Scientist: Let's start with the surface the binder covers. What does it look like?

Colleague: The target is Stl, a bacterial repressor, and the covered face is mostly helical. Greasy leucine, phenylalanine and tyrosine side chains form its middle, with charged residues of both signs around them. The binder lays two helices across it.

Scientist: Here are the two chains, beginning with the target, which may be one domain of the full protein.
Target, Stl: MPRPSLSYHEKILRKAIGKNLKRLSEGRRKQKYPQHTNIPTSTLSGYFAERSTINPENTEKLATFFNVSLEKIDPRFSRNMLFLEDSDDEEYSLTVEILDMIEQLNKENKYKAFINTQKLLINQEKTN
Starting binder: MVLLYLRRYLYYALKYAIVRARRERRGGSGPRDEFDKEEQEYFKAEAEYYREEFLERLRRALQ

Backbone model:
């Protein structure tokens, strides 16, 4: 299979996404969603039925449709998911700070940050 | 869209690093280690997938 087997983390994500979409859909006619989001009916059904997680494109489409931020649909976009319970060492805290700084950069500087980080990773692997 | 895929890659790379560090602290033992091993492999696979998706989209954006 091209994707890994279902993990506990994946199950939690599917449940959260489905729950978020159900909450955002209260009082709405869901039959109109495919036309307004340009997401196939079967794909939307999978999210509501908690059978799949959601890709970034469809997250953006649904966020625009519901007029909410991305993390209101997919918790992987929440800054709070970067503060994990078992991670209290300096290296983890520095990683969180770097991600926060990268998010604030403009597009050009985000590309520069990615390239420089990639060079560091490659060089690190060569010296290990 | 490129940056959203980068964020998804970094999400899973961080999750992978945290589980790996937890397992190293515990010496790869304990009642939850088999579960943590599966989660570590899952996070690694997801990180690799989104890294490739991010790079593909970056390549297209630079054309």
């Amino acid at each position: 299979m091209p994707r890994p087997s279902l993990s506990y983390h994946e199950k939690i994500l599917r449940k959260a996404i489905g729950k978020n979409l159900k909450r955002l859909s209260e009082g709405r006619r869901k039959q109109k969603y495919p036309q307004h989001t340009n997401i196939p009916t079967s794909t939307l059904s999978g999210y509501f039925a908690e059978r799949s997680t959601i890709n970034p494109e469809n997250t953006e489409k649904l966020a625009t449709f519901f007029n909410v931020s991305l993390e209101k649909i997919d918790p992987r976009f929440s800054r709070n998911m970067l503060f994990l319970e078992d991670s209290d060492d300096e290296e983890y805290s520095l990683t969180v700070e770097i991600l926060d700084m990268i998010e604030q950069l403009n597009k050009e500087n985000k590309y520069k940050a990615f390239i420089n980080t990639q060079k560091l990773l490659i060089n690190q692997e060569k010296t290990n | 869209m490129v940056l959203l895929y980068l964020r998804r890659y970094l999400y899973y790379a961080l999750k992978y690093a945290i589980v790996r560090a937890r397992r190293e602290r515990r010496g790869g033992s304990g009642p939850r280690d088999e579960f943590d091993k599966e989660e570590q492999e899952y996070f690694k696979a997801e990180a690799e997938y989104y890294r490739e998706e991010f790079l593909e989209r970056l390549r297209r954006a630079l054309q």

Colleague: One caution covers everything that follows: the structures are predicted, the verdicts on binding are inferred from them, and nothing has been measured.

Scientist: The first step is K15R, midway along the binder's helix 1. K15 only grazes the target's H9, M81 and L84. Is the K15R variant predicted to be a poorer binder than the template?

Colleague: No, an equivalent one by prediction, so the template stays as it is. R15 reaches a salt bridge with the target's E85. Both side chains are long and positive, which may be why so little changes.

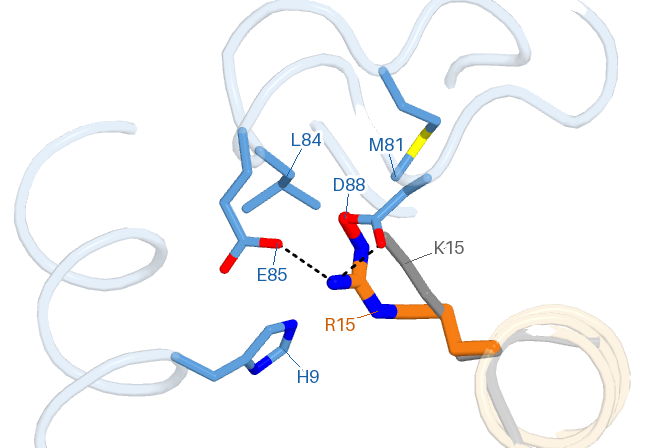
Close-up of K15R, with the old side chain in gray, the new one in orange and the target's H9, M81, L84, E85 and D88 in blue. These views use one predicted model apiece and draw its polar contacts as dashes; the description keeps to bonds found in a majority of the models.

Scientist: Next is R20K, further along helix 1, where R20 has no steady contact with the target. Does this replacement make the design a weaker predicted binder?

Colleague: No, predicted binding is unchanged, and the template keeps R20. K20 merely brushes the target's Q124, E125 and N128. The positive charge is kept and little was touching before, so a flat result is unsurprising.

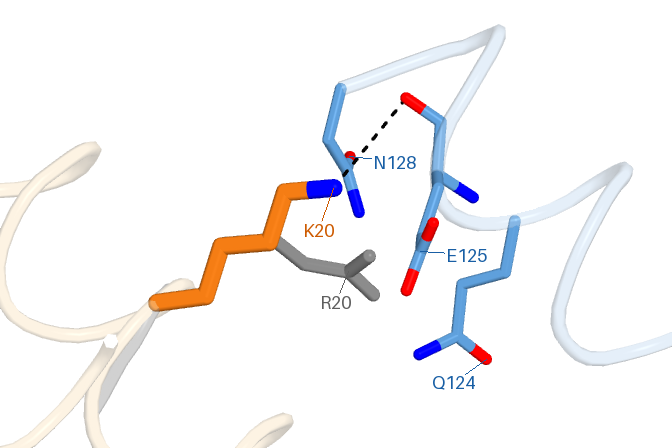
Close-up of R20K with the target's Q124, E125 and N128.

Scientist: Now R8D, in the first half of helix 1. R8 is busy: it hydrogen-bonds to the backbone of the target's I54, packs against P56, R76 and F77, and pairs with D74, though it also sits near the like charge of R76. Does the variant still hold on as well as before, by prediction?

Colleague: No, it is expected to hold on far less well, and R8 stays. The model finds no reliable placement for this variant, so there are no new contacts to read. A likely reason is that aspartate is short and negative: it can't replace arginine's packing, and it would face D74 with a matching charge.

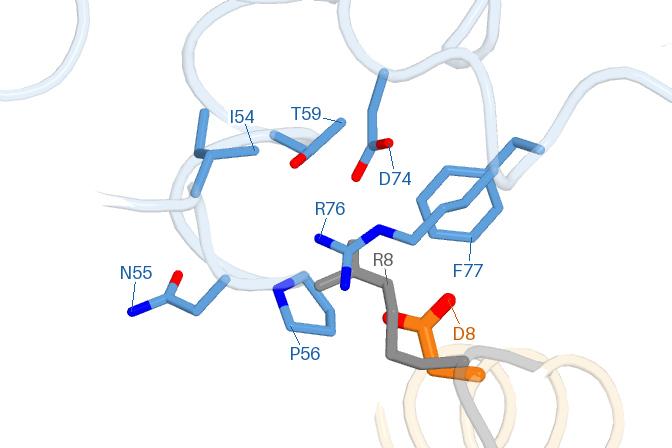
Close-up of R8D with the target's I54, N55, P56, T59, D74, R76 and F77.

Scientist: L14M is the next step, in the middle of helix 1. L14 packs on the target's L82 and T95. Is the variant a poorer predicted binder than the template?

Colleague: No, the two are predicted to be equivalent, and L14 remains. M14 keeps L82 but loses T95. Methionine is also greasy and of similar size, which probably explains the tolerance.

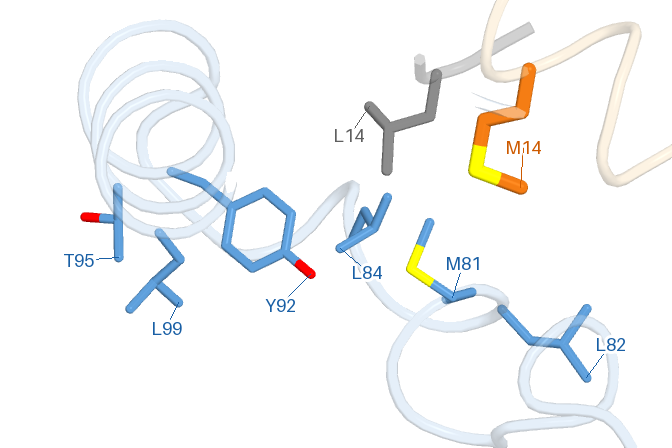
Close-up of L14M with the target's M81, L82, L84, Y92, T95 and L99.

Scientist: The following step makes two replacements in helix 1 together, Y12K and I18L. Y12 packs on the target's H9 and R76 and hydrogen-bonds to R76, while I18 packs on L84 and S87. Do they make this a weaker binder in the predictions?

Colleague: Yes, much weaker, so neither is carried forward. No dependable pose emerges, and therefore no new contacts. Lysine would bring a positive charge towards R76 and lose the aromatic ring, which may hurt, but the pair was tried together and the damage can't be pinned on either one.

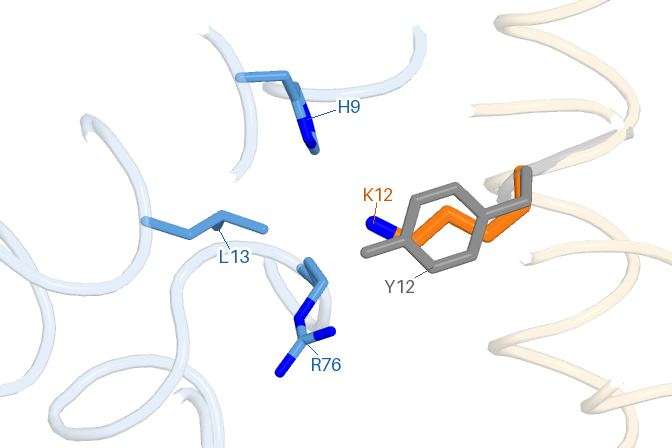
Close-up of Y12K with the target's H9, L13 and R76.

Scientist: Over to helix 2, with E46K. E46 forms a salt bridge with the target's R3. Is the variant predicted to hold onto the target as well as before?

Colleague: No, far less well, and the template keeps E46. Again the model can't place the variant reliably. The replacement reverses the charge, so a salt bridge with R3 would probably become a repulsion.

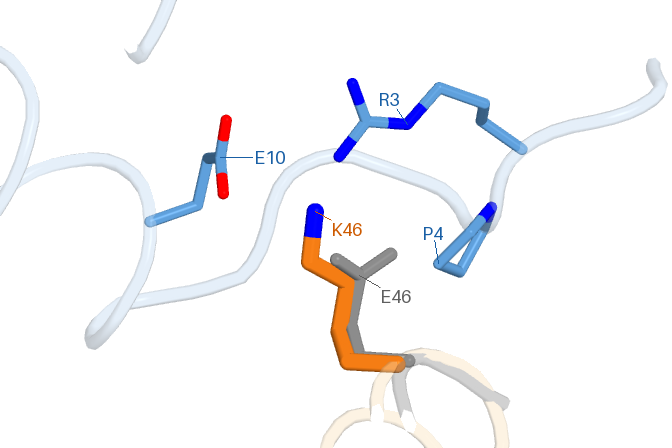
Close-up of E46K with the target's R3, P4 and E10.

Scientist: Another pair: K15H in helix 1 and A45E in helix 2. K15 still makes only slight contact with the target's H9, M81 and L84, and A45 has no steady contact. Is this variant a poorer predicted binder than the template?

Colleague: No, it is predicted to be a better one, and both replacements join the template. H15 now packs on the target's L82, whereas E45 still touches nothing steadily. Elsewhere, Y12 gives up its packing on H9. Histidine's ring may suit a greasy neighbor better than lysine's charge does, but with two changes at once the credit stays shared.

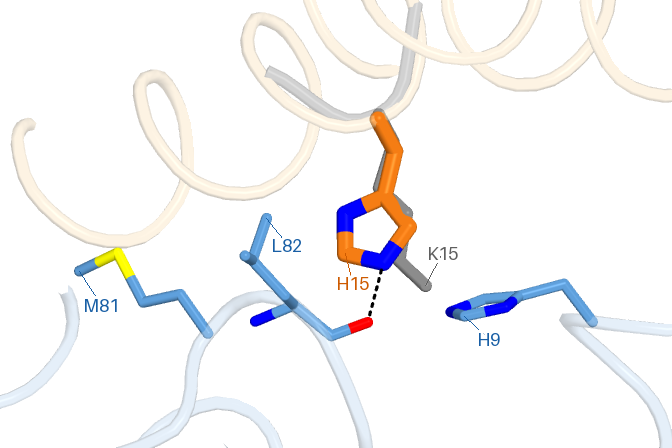
Close-up of K15H with the target's H9, M81 and L82.

Scientist: From that new template, Y5F and Y16H are made together, both in helix 1. Y5 packs on the target's P56 and E57 and hydrogen-bonds to E57; Y16 packs on E125. Is the binder predicted to be weaker with them?

Colleague: Yes, weaker, so both tyrosines stay. F5 packs only on P56, H16 has no steady contact, and the whole pose shifts, with L10 picking up M81. Phenylalanine has no hydroxyl with which to hydrogen-bond to E57, a plausible part of the loss, though the two changes can't be separated.

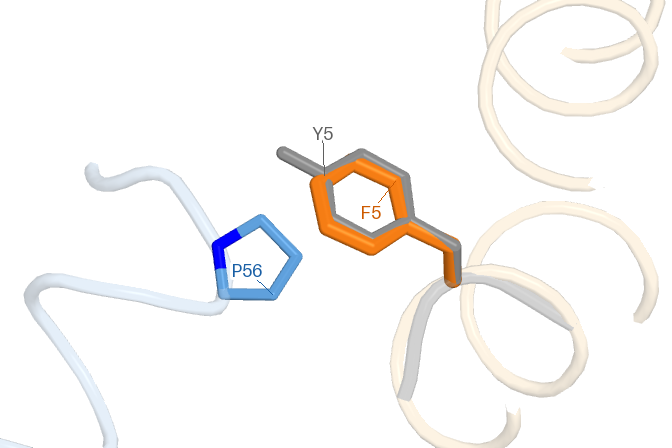
Close-up of Y5F with the target's P56.

Scientist: R20K comes round again, this time on the improved template, where R20 just grazes the target's E125. Does the variant hold on as well as before, as predicted?

Colleague: Yes, just as well by prediction, and R20 is retained. K20 has no steady contact, and the pose shifts somewhat. Since R20 had so little to lose, this position probably contributes little with either side chain.

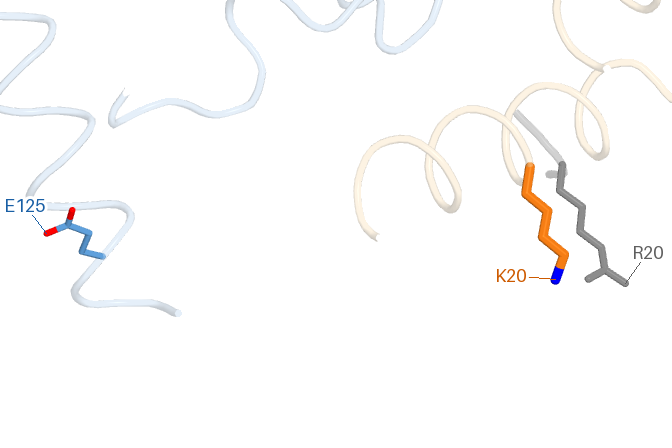
Close-up of R20K on the later template, with the target's E125.

Scientist: Two replacements in helix 2 now, E46D and F54I. E46 holds its salt bridge with the target's R3, and F54 packs on F114. Is the variant a poorer predicted binder than the template?

Colleague: Yes, a far poorer one, so E46 and F54 both stay. There is no trustworthy pose to take contacts from. Aspartate keeps the charge but is shorter, and isoleucine is greasy but has no ring. Either could matter, and this step doesn't show which does.

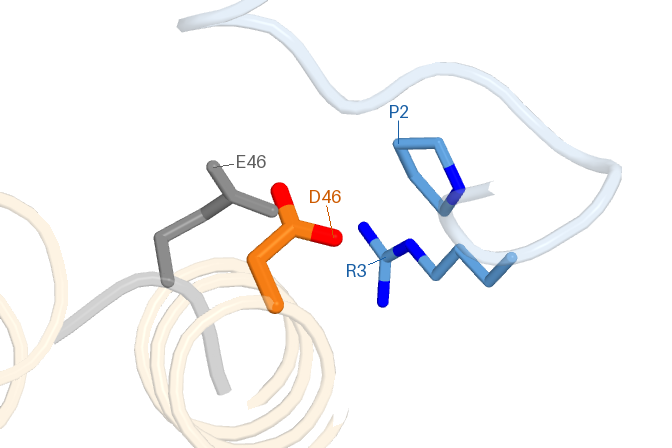
Close-up of E46D with the target's P2 and R3.

Scientist: R22K sits towards the far end of helix 1. In the starting design R22 paired with the target's D86, but in the current template it has no steady contact. Does the replacement weaken predicted binding?

Colleague: No, binding is predicted to be unchanged, and R22 remains. K22 does form a salt bridge with the target's E85. As with R15 earlier, one added charge pair near the edge seems to count for little.

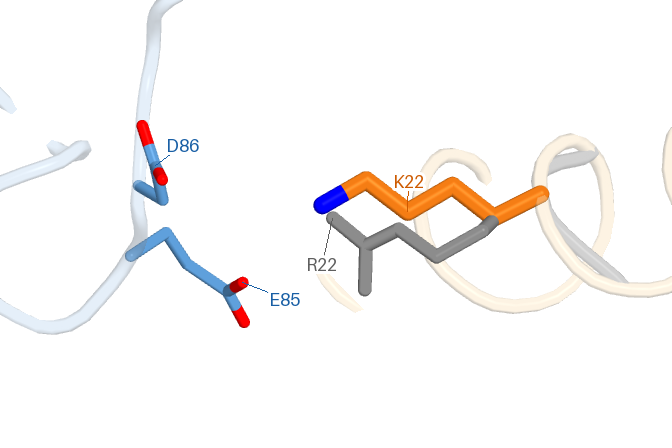
Close-up of R22K with the target's E85 and D86.

Scientist: Position 8 returns with R8L. R8 still hydrogen-bonds to the backbone of I54, packs on P56, R76 and F77, and pairs with D74, with R76's like charge close by. Is the variant expected to hold on as well as before?

Colleague: Yes, and even better, according to the predictions, so L8 enters the template. L8 packs on the same three target residues, P56, R76 and F77, but gives up the polar bonds. Around it, R7 gains a salt bridge with E103, L14 regains T95 and Y50 hydrogen-bonds to R76, while Y42 loses its hydrogen bond to E10. Leucine probably gains by keeping the greasy contact without crowding R76 with a second positive charge.

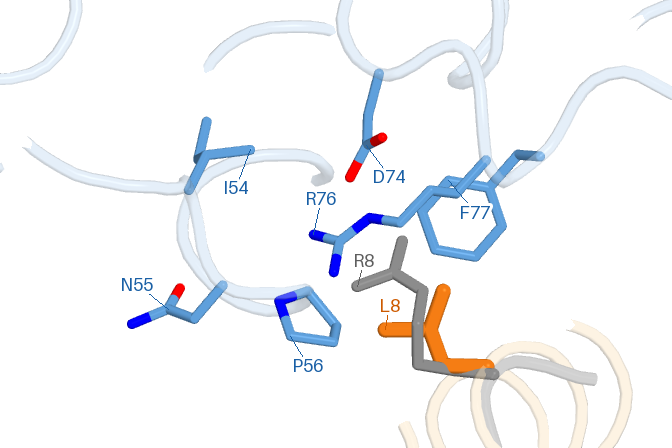
Close-up of R8L with the target's I54, N55, P56, D74, R76 and F77.

Scientist: On that template, L3E changes the start of helix 1. L3 packs on the target's K107, K110 and Y111. Is the result a poorer predicted binder?

Colleague: No, an equivalent one in the predictions, and L3 stays. E3 keeps K110, now with a salt bridge, and drops K107 and Y111; Y42 also recovers its hydrogen bond to E10. Charge attraction may make up for the lost greasy packing.

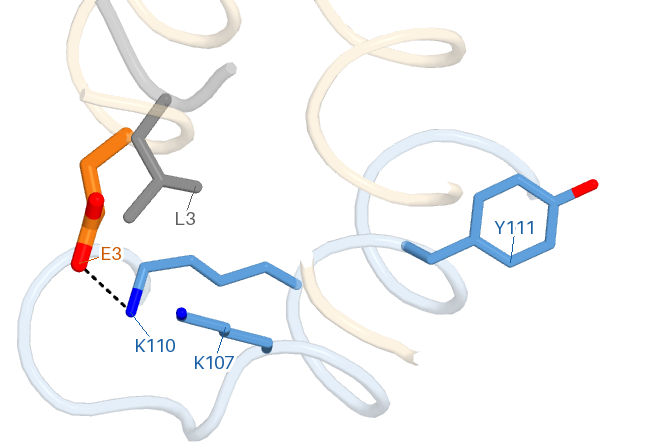
Close-up of L3E with the target's K107, K110 and Y111.

Scientist: L3E appears once more, now together with K44R in helix 2. L3 has the same three neighbors, and K44 has no steady contact. Do these make the design a weaker predicted binder?

Colleague: No, predicted binding is unchanged, and neither is carried forward. This time E3 has no steady contact, nor does R44, and both L14 and H15 lose L82. The contacts alone would suggest a loss, so they don't explain the level result.

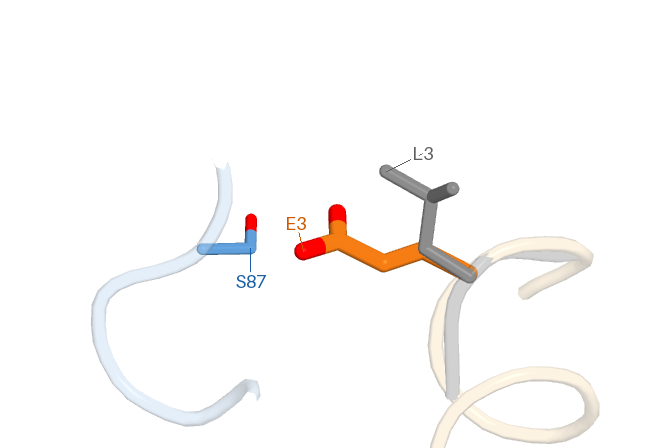
Close-up of L3E from the paired step, with the target's S87.

Scientist: Then R26A, at the far end of helix 1, where R26 has no steady contact. Does the variant hold onto the target as well as before, by prediction?

Colleague: Yes, just as well, and the template keeps R26. A26 touches nothing steadily either. Removing a side chain that makes no contact would be expected to cost little.

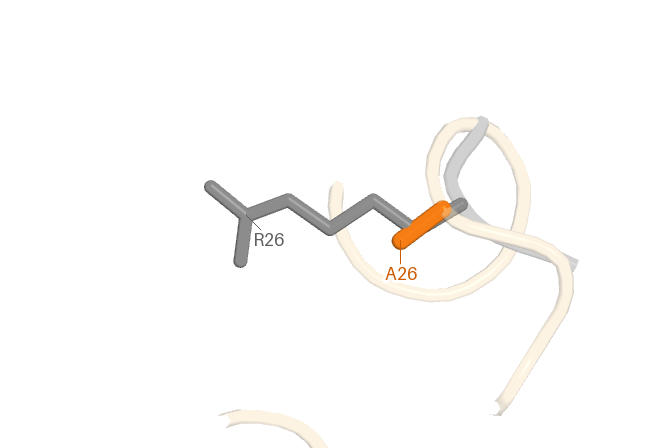
Close-up of R26A, where no target residue is close enough to be drawn.

Scientist: And Y11K, in the middle of helix 1? Y11 packs on the target's H9 and R76 and hydrogen-bonds to H9. Is the variant a poorer predicted binder than the template?

Colleague: Yes, a poorer one, so Y11 stays. K11 hydrogen-bonds to the backbone of R76, S78 and N80 and packs on M81. H15 gains F83 and E39 gains H9, but R7 loses its packing on F77 and L14 loses L82. Lysine has no aromatic ring to set against H9, and the new polar bonds apparently don't make up for that.

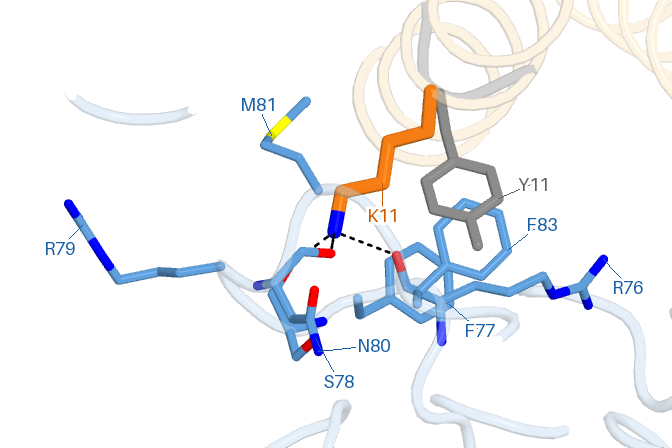
Close-up of Y11K with the target's R76, F77, S78, R79, N80, M81 and F83.

Scientist: So which design stands as the best?

Colleague: The template carrying R8L, K15H and A45E, which is predicted to bind far better than the starting design.
Best design: MVLLYLRLYLYYALHYAIVRARRERRGGSGPRDEFDKEEQEYFKEEAEYYREEFLERLRRALQ

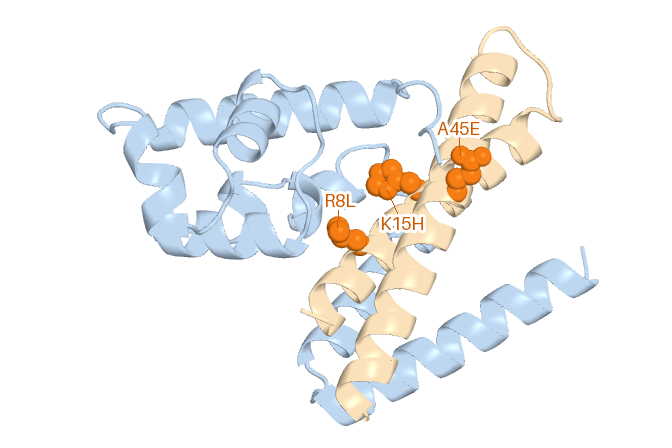
The whole final complex, with the target in pale blue, the binder in pale orange and the side chains that differ from the start as orange spheres.

Scientist: What does this target want from a binder, then?

Colleague: The predictions favor a greasy stripe along helix 1. L4 and L8 cover the target's P56 and F77, L10 meets L99, and L14 meets L82 and T95. Position 8 is the clearest lesson: leucine beats arginine, and aspartate fares far worse than arginine. Position 14 accepts leucine or methionine.

Scientist: And the aromatic and charged positions?

Colleague: Keep tyrosine at 11, against H9 and R76; lysine there is predicted to be worse. Y5 and Y12 also look worth keeping, for E57 and R76, but their replacements were tested only in pairs. On helix 2, position 46 needs a negative charge facing R3, and lysine should be avoided. Aspartate there remains unresolved, because it came with F54I. F54 itself packs on Y111 and F114, so an aromatic ring is the cautious choice.

Scientist: Where is there freedom?

Colleague: Position 3 takes leucine or glutamate, and 20, 22 and 26 tolerate the changes tried. At 15, arginine merely matches lysine; histidine came with a gain, but alongside A45E. Overall, the predictions favor protecting the greasy and aromatic core and the charge pair with R3 over adding salt bridges at the edge.